# Side-chain changes in a minibinder against a DUF2744 protein

A tryptophan, the first of a pair near the end of the chain, marked the binding site on the target, a DUF2744 domain-containing protein from *Antrihabitans stalagmiti*. The rest of the site combined helices with flanking loops. All structures and binding outcomes described here were computed, not measured.

Target sequence: MMAAEDKGLPVRELCNLDDPEEMFLWALLGLDDVNGAQVMVSFDHLRTISKRIFEVGGRLVADPVIKYRPPIAAPLTPFDGHGSWVSVDEPDPERDPLSETLAQMKPHVLKAVVDRTREEHPEWWD

Starting binder sequence: SFEYLIDVFQLLALARVYLDIAMAETDPVKKRKALEILKIALTLAKEVIEAKIASDDPDDTPEEKAMIVHNGKQGARQMQSLIDVVEKKLRAL

In silico complex, binder last:
């Protein structure tokens, strides 16, 4: 089951768009079924689907017409909090997503992030 | 138990925020910092998954443990693939 990965990052910018297995991978993450439940397909299957689309001639030739909208609130359970795909024409909500995310992070998670930044980038803390 | 996924999801939410910050940023110094924080969030998410795989939670049934290990290995590979892409972006700055 790929639940954490499917809920996380439908992230075109992080895919290698010259790799047939990744060209469409970002578009296949985070899908919902007709009832709103997340479609649970393994990462390997999604790469195979992307490759098949490429092999039948699929290419990225135009800007996307839908965009990912993150969930309104941080996950409350492991199965909450996936976002949605909306039209690029829909206005983004007025939000401060960094402040909202930080306010809902558990203290030990935030501490882990801060501690790792101190370890790897001590120059940021001068 | 699946409580570790809350930590993973919070780290992924932070990662998405810093991805959006990095994509919008034009100053290469600020963009580098955003990409580095993104990489840290993804790395920590991978580490949480790996720690759960390595743990021996007595409340998990053998079937639950097998699912955690199978799904966790897939998730850790996906985190590493994303980390590799972020590292390529950092080198390109």
């Amino acid at each position: 089951m790929m639940a954490a990965e499917d809920k996380g990052l439908p992230v075109r910018e992080l895919c290698n768009l010259d790799d047939p297995e990744e060209m469409f991978l970002w578009a296949l993450l985070g899908l919902d079924d007709v009832n709103g439940a997340q479609v649970m397909v393994s990462f390997d299957h999604l790469r195979t689907i992307s490759k098949r689309i490429f092999e039948v001639g699929g290419r990225l030739v135009a800007d996307p017409v839908i965009k990912y909208r993150p969930p309104i609130a941080a996950p409350l359970t492991p199965f909450d909090g996936h976002g949605s795909w909306v039209s690029v024409d829909e206005p983004d909500p007025e939000r401060d997503p960094l402040s909202e995310t930080l306010a809902q992070m558990k203290p030990h998670v935030l501490k882990a992030v801060v501690d790792r930044t101190r370890e790897e980038h001590p120059e940021w803390w001068d | 138990s699946f409580e570790y996924l809350i930590d993973v999801f919070q780290l992924l939410a932070l990662a998405r925020v810093y991805l959006d910050i990095a994509m919008a940023e034009t100053d290469p110094v600020k963009k580098r910092k955003a990409l580095e924080i993104l990489k840290i969030a993804l790395t920590l998410a991978k580490e949480v998954i790996e720690a759960k795989i390595a743990s021996d939670d007595p409340d998990d049934t053998p079937e639950e443990k097998a699912m955690i290990v199978h799904n966790g290995k897939q998730g850790a590979r996906q985190m590493q693939s994303l980390i590799d892409v972020v590292e390529k972006k950092l080198r390109a700055l």

The 93-residue binder used helices 1 and 2 to contact the target's C-terminal region, including K106, R116 and W124. Helices 1 and 3 also met the target's N-terminal loop. Each step was compared with the working design, the best found up to that point.

## Step 1: F to D at position 9, E to Q at position 36

This pair was predicted to improve binding and entered the working design. In helix 1, F9 had rested on target A4 and P78, whereas D9 found no steady partner. Q36, in helix 2, stayed against target H121 and W124. The binder shifted, and the contacts did not explain the gain.

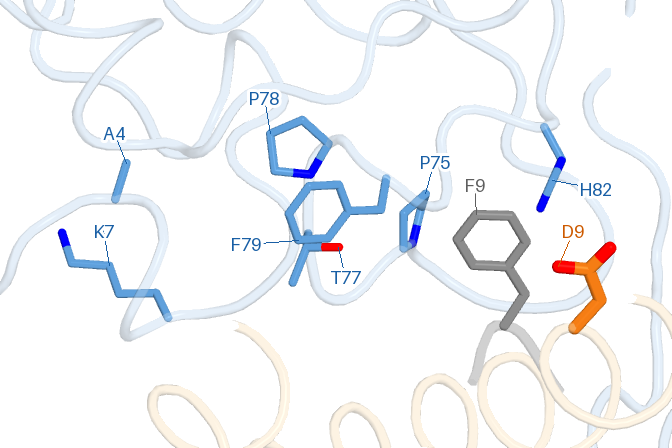
F to D at position 9 near target A4, K7 and P78, with the old side chain gray, the new one orange and target residues blue. Only one of the repeated predictions is pictured each time, with dashes for its possible hydrogen bonds; the discussion ignores those that don't recur across predictions.

## Step 2: R to Q at position 16, Q to K at position 36

The result was expected to be a weaker binder and was dropped. In a shifted pose, Q16 in helix 1 touched target P70, where R16 had lacked a steady contact. K36 still met target H121 and W124. Neither observation accounted for the decline.

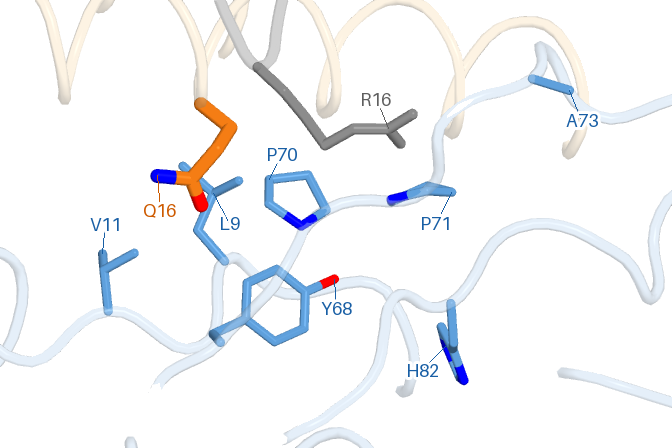
R to Q at position 16 near target Y68 and P70.

## Step 3: L to D at position 42

Predicted binding was about unchanged, so L42 stayed. The binder moved, but neither side chain at this helix 2 position held a target contact, which may explain why a charge was tolerated.

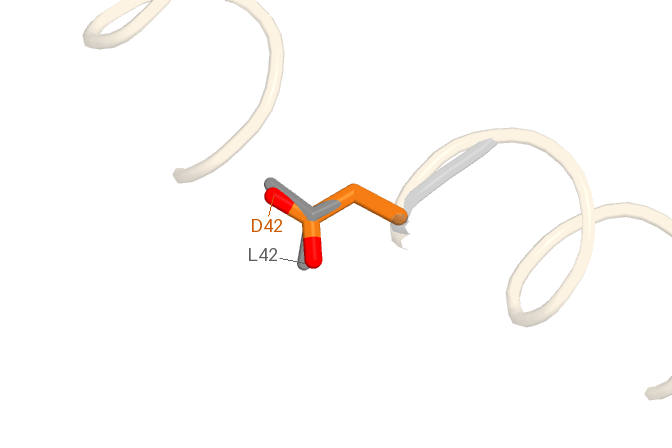
L to D at position 42, with the old binder overlaid on the new pose and no target residue close enough to draw.

## Step 4: D to S at position 9, L to M at position 44

These changes were expected to reduce affinity and were discarded. S9 gained a hydrogen bond to the backbone of target P75 as the pose shifted. M44, in helix 2, met target A112, V113 and R116, just as leucine had. Flexible methionine may have fitted less well, but it was not tested alone.

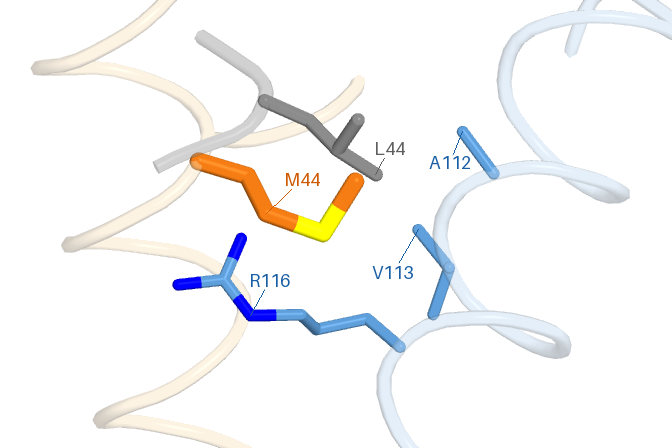
L to M at position 44 beside target A112, V113 and R116.

## Step 5: L to N at position 82

This single change was expected to enhance affinity and was kept. L82, in helix 3, had made no steady contact. N82 lay against target L9 and L14 and hydrogen-bonded to their backbones. An amide can satisfy a loop's exposed backbone groups as leucine cannot, which probably helped. The binder also repositioned: its L5 and V8 met target K7, and its D9 formed a salt bridge with that lysine.

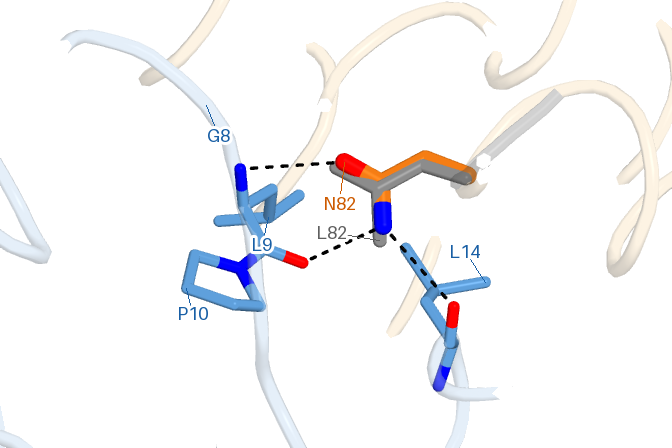
L to N at position 82 near target L9 and L14, with the old binder overlaid on the new pose.

## Step 6: Y to F at position 18, R to H at position 77

Together these were predicted to impair binding, and both were rejected. F18, in helix 1, kept tyrosine's contact with target L98. In helix 3, R77 had formed salt bridges with target E21 and D44, though close to the like-charged target R47. H77 engaged none of them. Either the lost bridges or the missing tyrosine hydroxyl could have mattered.

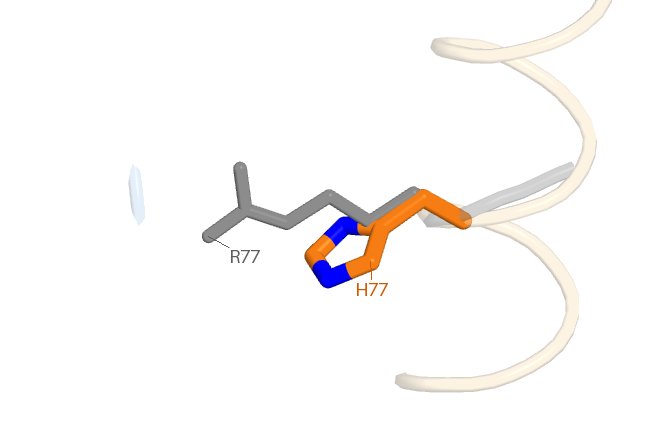
R to H at position 77, with the old binder overlaid on the new pose and no target residue close enough to draw.

## Step 7: Q to H at position 36, R to D at position 77, V to Y at position 85

A weaker binder was expected, so the working design stood. H36 remained on target H121 and W124. D77 lost arginine's salt bridges, and Y85, in helix 3, lost valine's contacts with target L14, C15 and N16. The binder shifted and gave up contacts with target K7. Acid near acid, or excess bulk against the loop, may have displaced it.

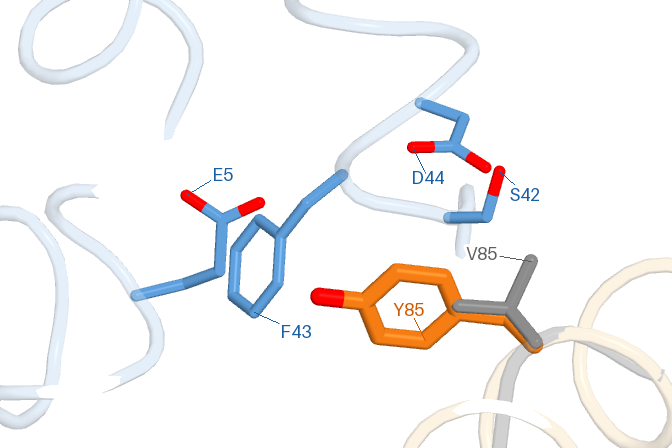
V to Y at position 85 with target E5, F43 and D44, the old binder overlaid on the new pose.

## Step 8: Q to Y at position 74

Expected affinity stayed about level, and Q74 was retained. This helix 3 glutamine had touched target D6 and hydrogen-bonded to target D44. Tyrosine lost that bond but lay against target E5 and D44, apparently an even trade.

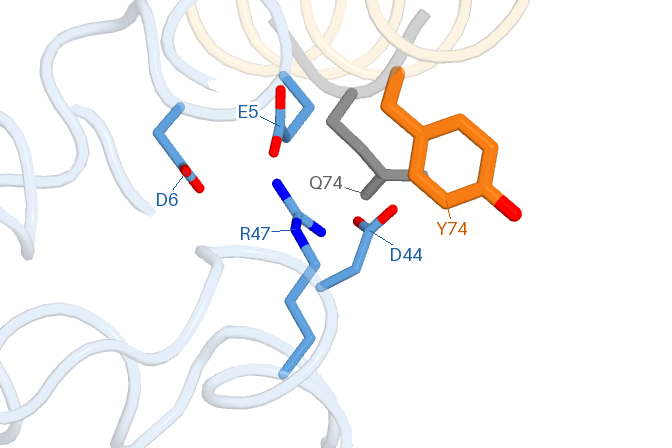
Q to Y at position 74 among target E5, D6 and D44.

## Step 9: V to I at position 8, L to I at position 12, A to L at position 13

These helix 1 changes left predicted binding much the same and were not adopted. I8 still met target K7, and I12 added target L9 to its contacts with K7 and G8. Position 13 exchanged target L76 for T101. This face seemed to accept modest variation among aliphatic side chains.

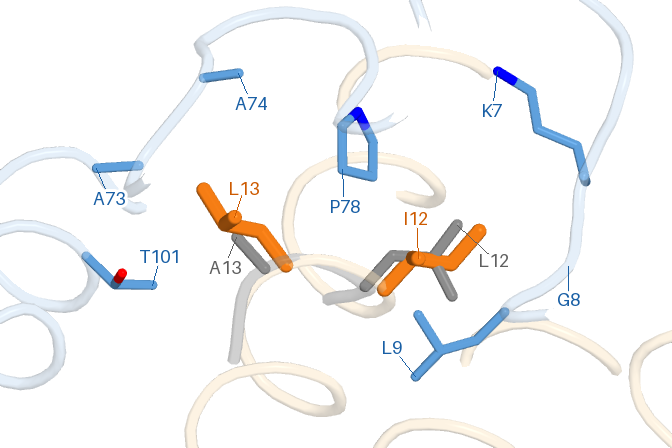
L to I at position 12 and A to L at position 13 near target K7, G8, L9 and T101.

## Step 10: R to Y at position 16, L to Y at position 38, R to M at position 77

The combination was expected to reduce affinity and was set aside. Y16 kept the contact R16 now had with target L9 but lost P70. In helix 2, L38 had rested on target L14, whereas Y38 only grazed target F43. M77 had no steady partner. The pose moved and D9 lost its bridge to target K7, perhaps because the new rings fitted poorly.

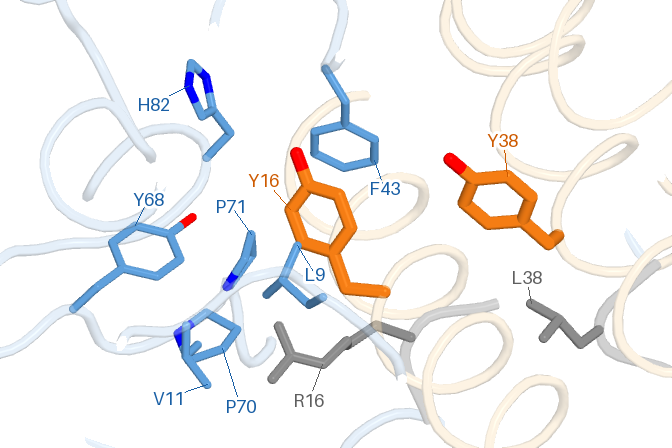
R to Y at position 16 and L to Y at position 38 near target L9, F43 and P70.

## Step 11: E to M at position 3, R to K at position 77

Little difference in affinity was predicted, and the working design stayed. In helix 1, both E3 and M3 merely brushed target K106. K77 lost the bridges to target E21 and D44 while remaining near target R47. Those bridges therefore seemed dispensable, and their loss alone was unlikely to explain the earlier declines.

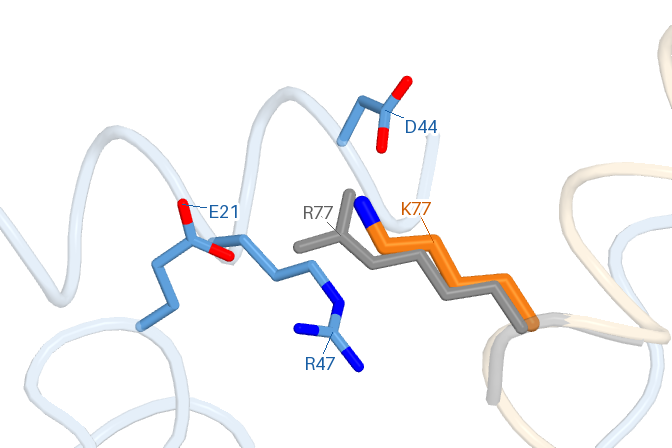
R to K at position 77 near target E21, D44 and R47.

## Step 12: M to A at position 67

This change was predicted to be roughly neutral and was not kept. Shortening the helix 3 side chain removed its contact with target A4, which presumably contributed little.

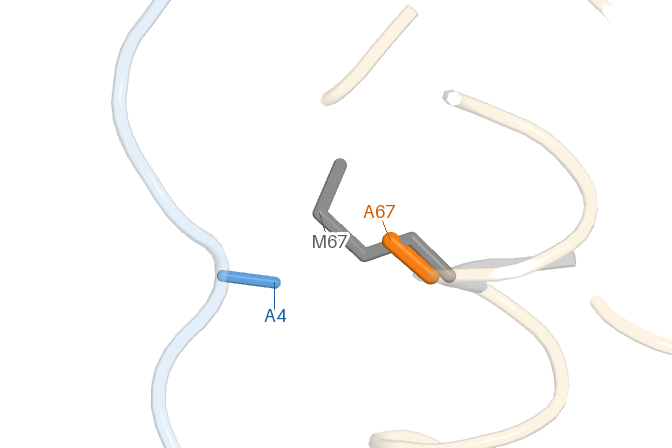
M to A at position 67 beside target A4.

## Step 13: Q to R at position 36, N to Q at position 71, R to F at position 77

This variant was expected to be a weaker binder and went no further. R36 still lay on target H121 and W124. In helix 3, N71 had hydrogen-bonded to the backbone of target A4, but the longer Q71 made no steady contact, nor did F77. The pose shifted and contacts with target K7 were again lost, a plausible source of the decline.

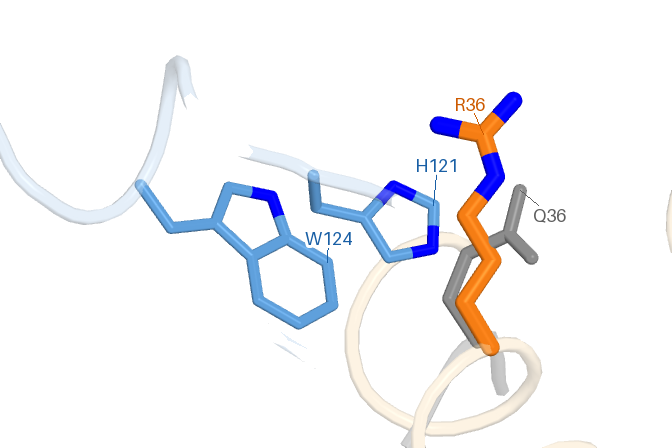
Q to R at position 36 beside target H121 and W124.

## Step 14: F to M at position 2, R to K at position 77, Q to F at position 78

These changes were predicted to improve binding, and all joined the working design. Position 2, in helix 1, had no steady contact before or after, and K77 gave up arginine's bridges. In helix 3, Q78 had touched target G8, P10 and F43 and hydrogen-bonded to target R47. F78 lost that bond but extended its contacts to target L9, E22 and L25. An aromatic ring plausibly suited this largely nonpolar pocket, although no variant isolated its effect.

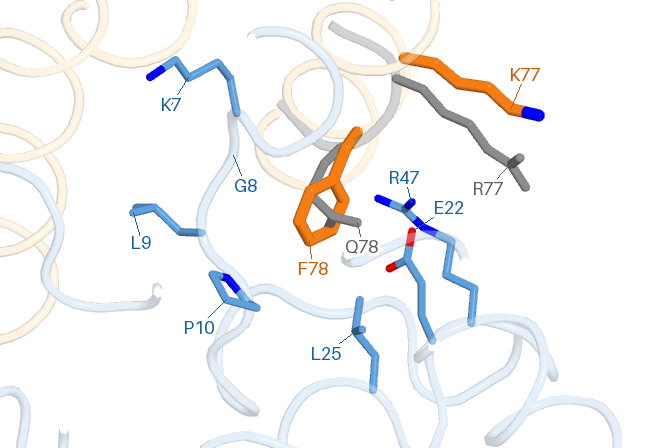
Q to F at position 78 and R to K at position 77 near target L9, P10, E22, L25 and R47.

## Step 15: I to S at position 6, D to F at position 9

This pair was expected to reduce affinity sharply and was rejected. In helix 1, S6 hydrogen-bonded to target K106, which isoleucine had only skimmed. F9 lay against target A4, K7, T77 and P78 but could not replace aspartate's salt bridge to K7. Binder V8 and L12 also lost that lysine. As in step 1, the design with aspartate was favored, suggesting that a ring suited this spot poorly despite its extra contacts.

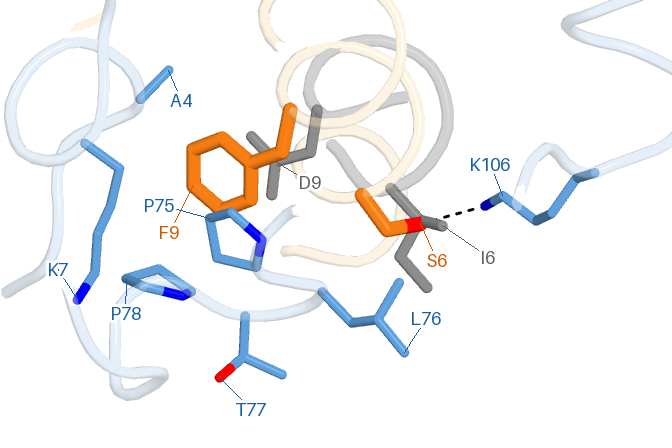
D to F at position 9 and I to S at position 6 near target K7, P78 and K106.

## Step 16: R to E at position 16, F to D at position 78, V to I at position 85

Binding was predicted to be impaired, so none was retained. R16 had been touching target V11 and F79, F78 its pocket, and V85 target L14 and N16. The replacements lost all these contacts as the pose shifted. Aspartate was probably ill suited to a nonpolar pocket bordered by target E22, though the other changes may have contributed.

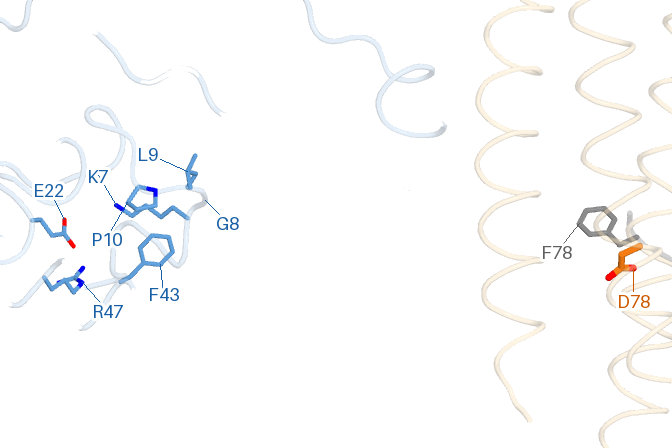
F to D at position 78 near target P10, E22 and F43.

## Step 17: L to K at position 12

Lysine was expected to give a weaker binder, and leucine stayed. K12 kept touching target G8 and L9, and gained a salt bridge to target D6 and a hydrogen bond to the G8 backbone. However, it lost target K7, as did binder V8 and D9. Since isoleucine had been tolerated, the added positive charge may have unsettled that neighboring lysine.

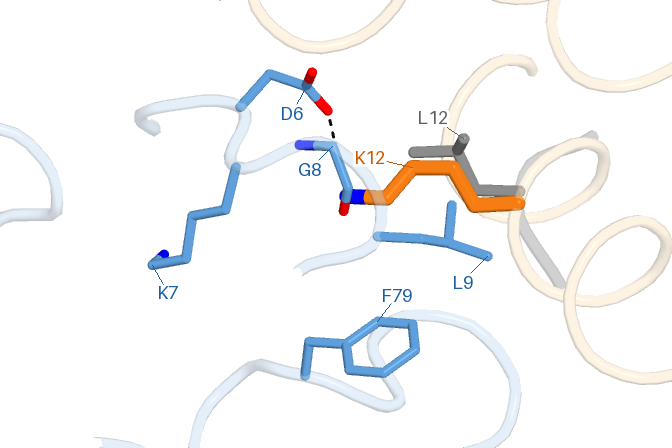
L to K at position 12 near target D6, K7, G8 and L9.

## Step 18: N to M at position 71, F to Q at position 78, N to Y at position 82

These changes were predicted to impair binding and were discarded. M71 traded asparagine's hydrogen bond, now to target E5, for contacts with target A4, V41 and S42. Q78 regained the bond to target R47 but kept only F43 from the pocket. Y82 touched target V11 and L14 and held the L9 backbone bond while losing that to L14. Poorer pocket filling and lost hydrogen bonds may both have counted.

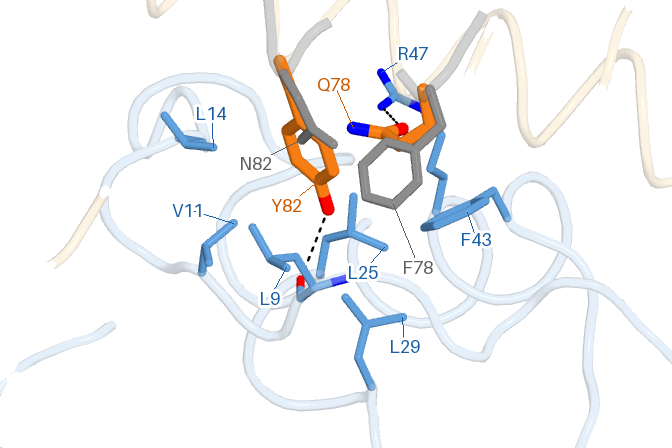
F to Q at position 78 and N to Y at position 82 near target L9, L14, F43 and R47.

## The final design

The best design came from step 14 and carried M2, D9, Q36, K77, F78 and N82. It was expected to be a far stronger binder than the start, and its interface was predicted with confidence.

Final binder sequence: SMEYLIDVDQLLALARVYLDIAMAETDPVKKRKALQILKIALTLAKEVIEAKIASDDPDDTPEEKAMIVHNGKQGAKFMQSNIDVVEKKLRAL

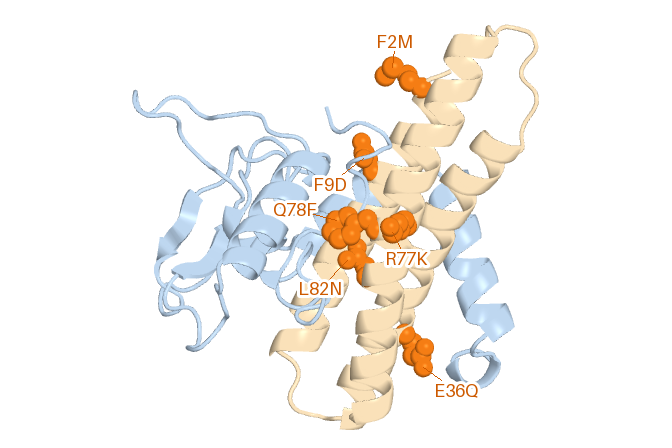
The final complex, with the target pale blue, the binder pale orange and side chains that differ from the start as orange spheres.

## What this target wanted from a binder

The predictions favored a small amide at binder position 82 to bond with the backbone of target L9 and L14, the only gain traced to a single change. They also favored designs with an aromatic ring at 78 against target P10, L25 and F43, an acid at 9 facing target K7, and aliphatic side chains at 8 and 12.

The modelled interface also rested on contacts present from the start. Binder D7 and E47 paired with target K106 and R116, and binder Q10 bonded to target backbone. Nonpolar binder L11, L14, V17, I40 and L44 covered the target's C-terminal helices, while binder Q36 and I37 met target W124. Most of these positions were never varied.

The predictions disfavored lysine at binder position 12 and, less certainly because other changes accompanied them, phenylalanine at 9, polar residues at 78, and replacements for R16 or V85. New hydrogen bonds or salt bridges did not guarantee a predicted gain, particularly when contacts with target K7 were lost.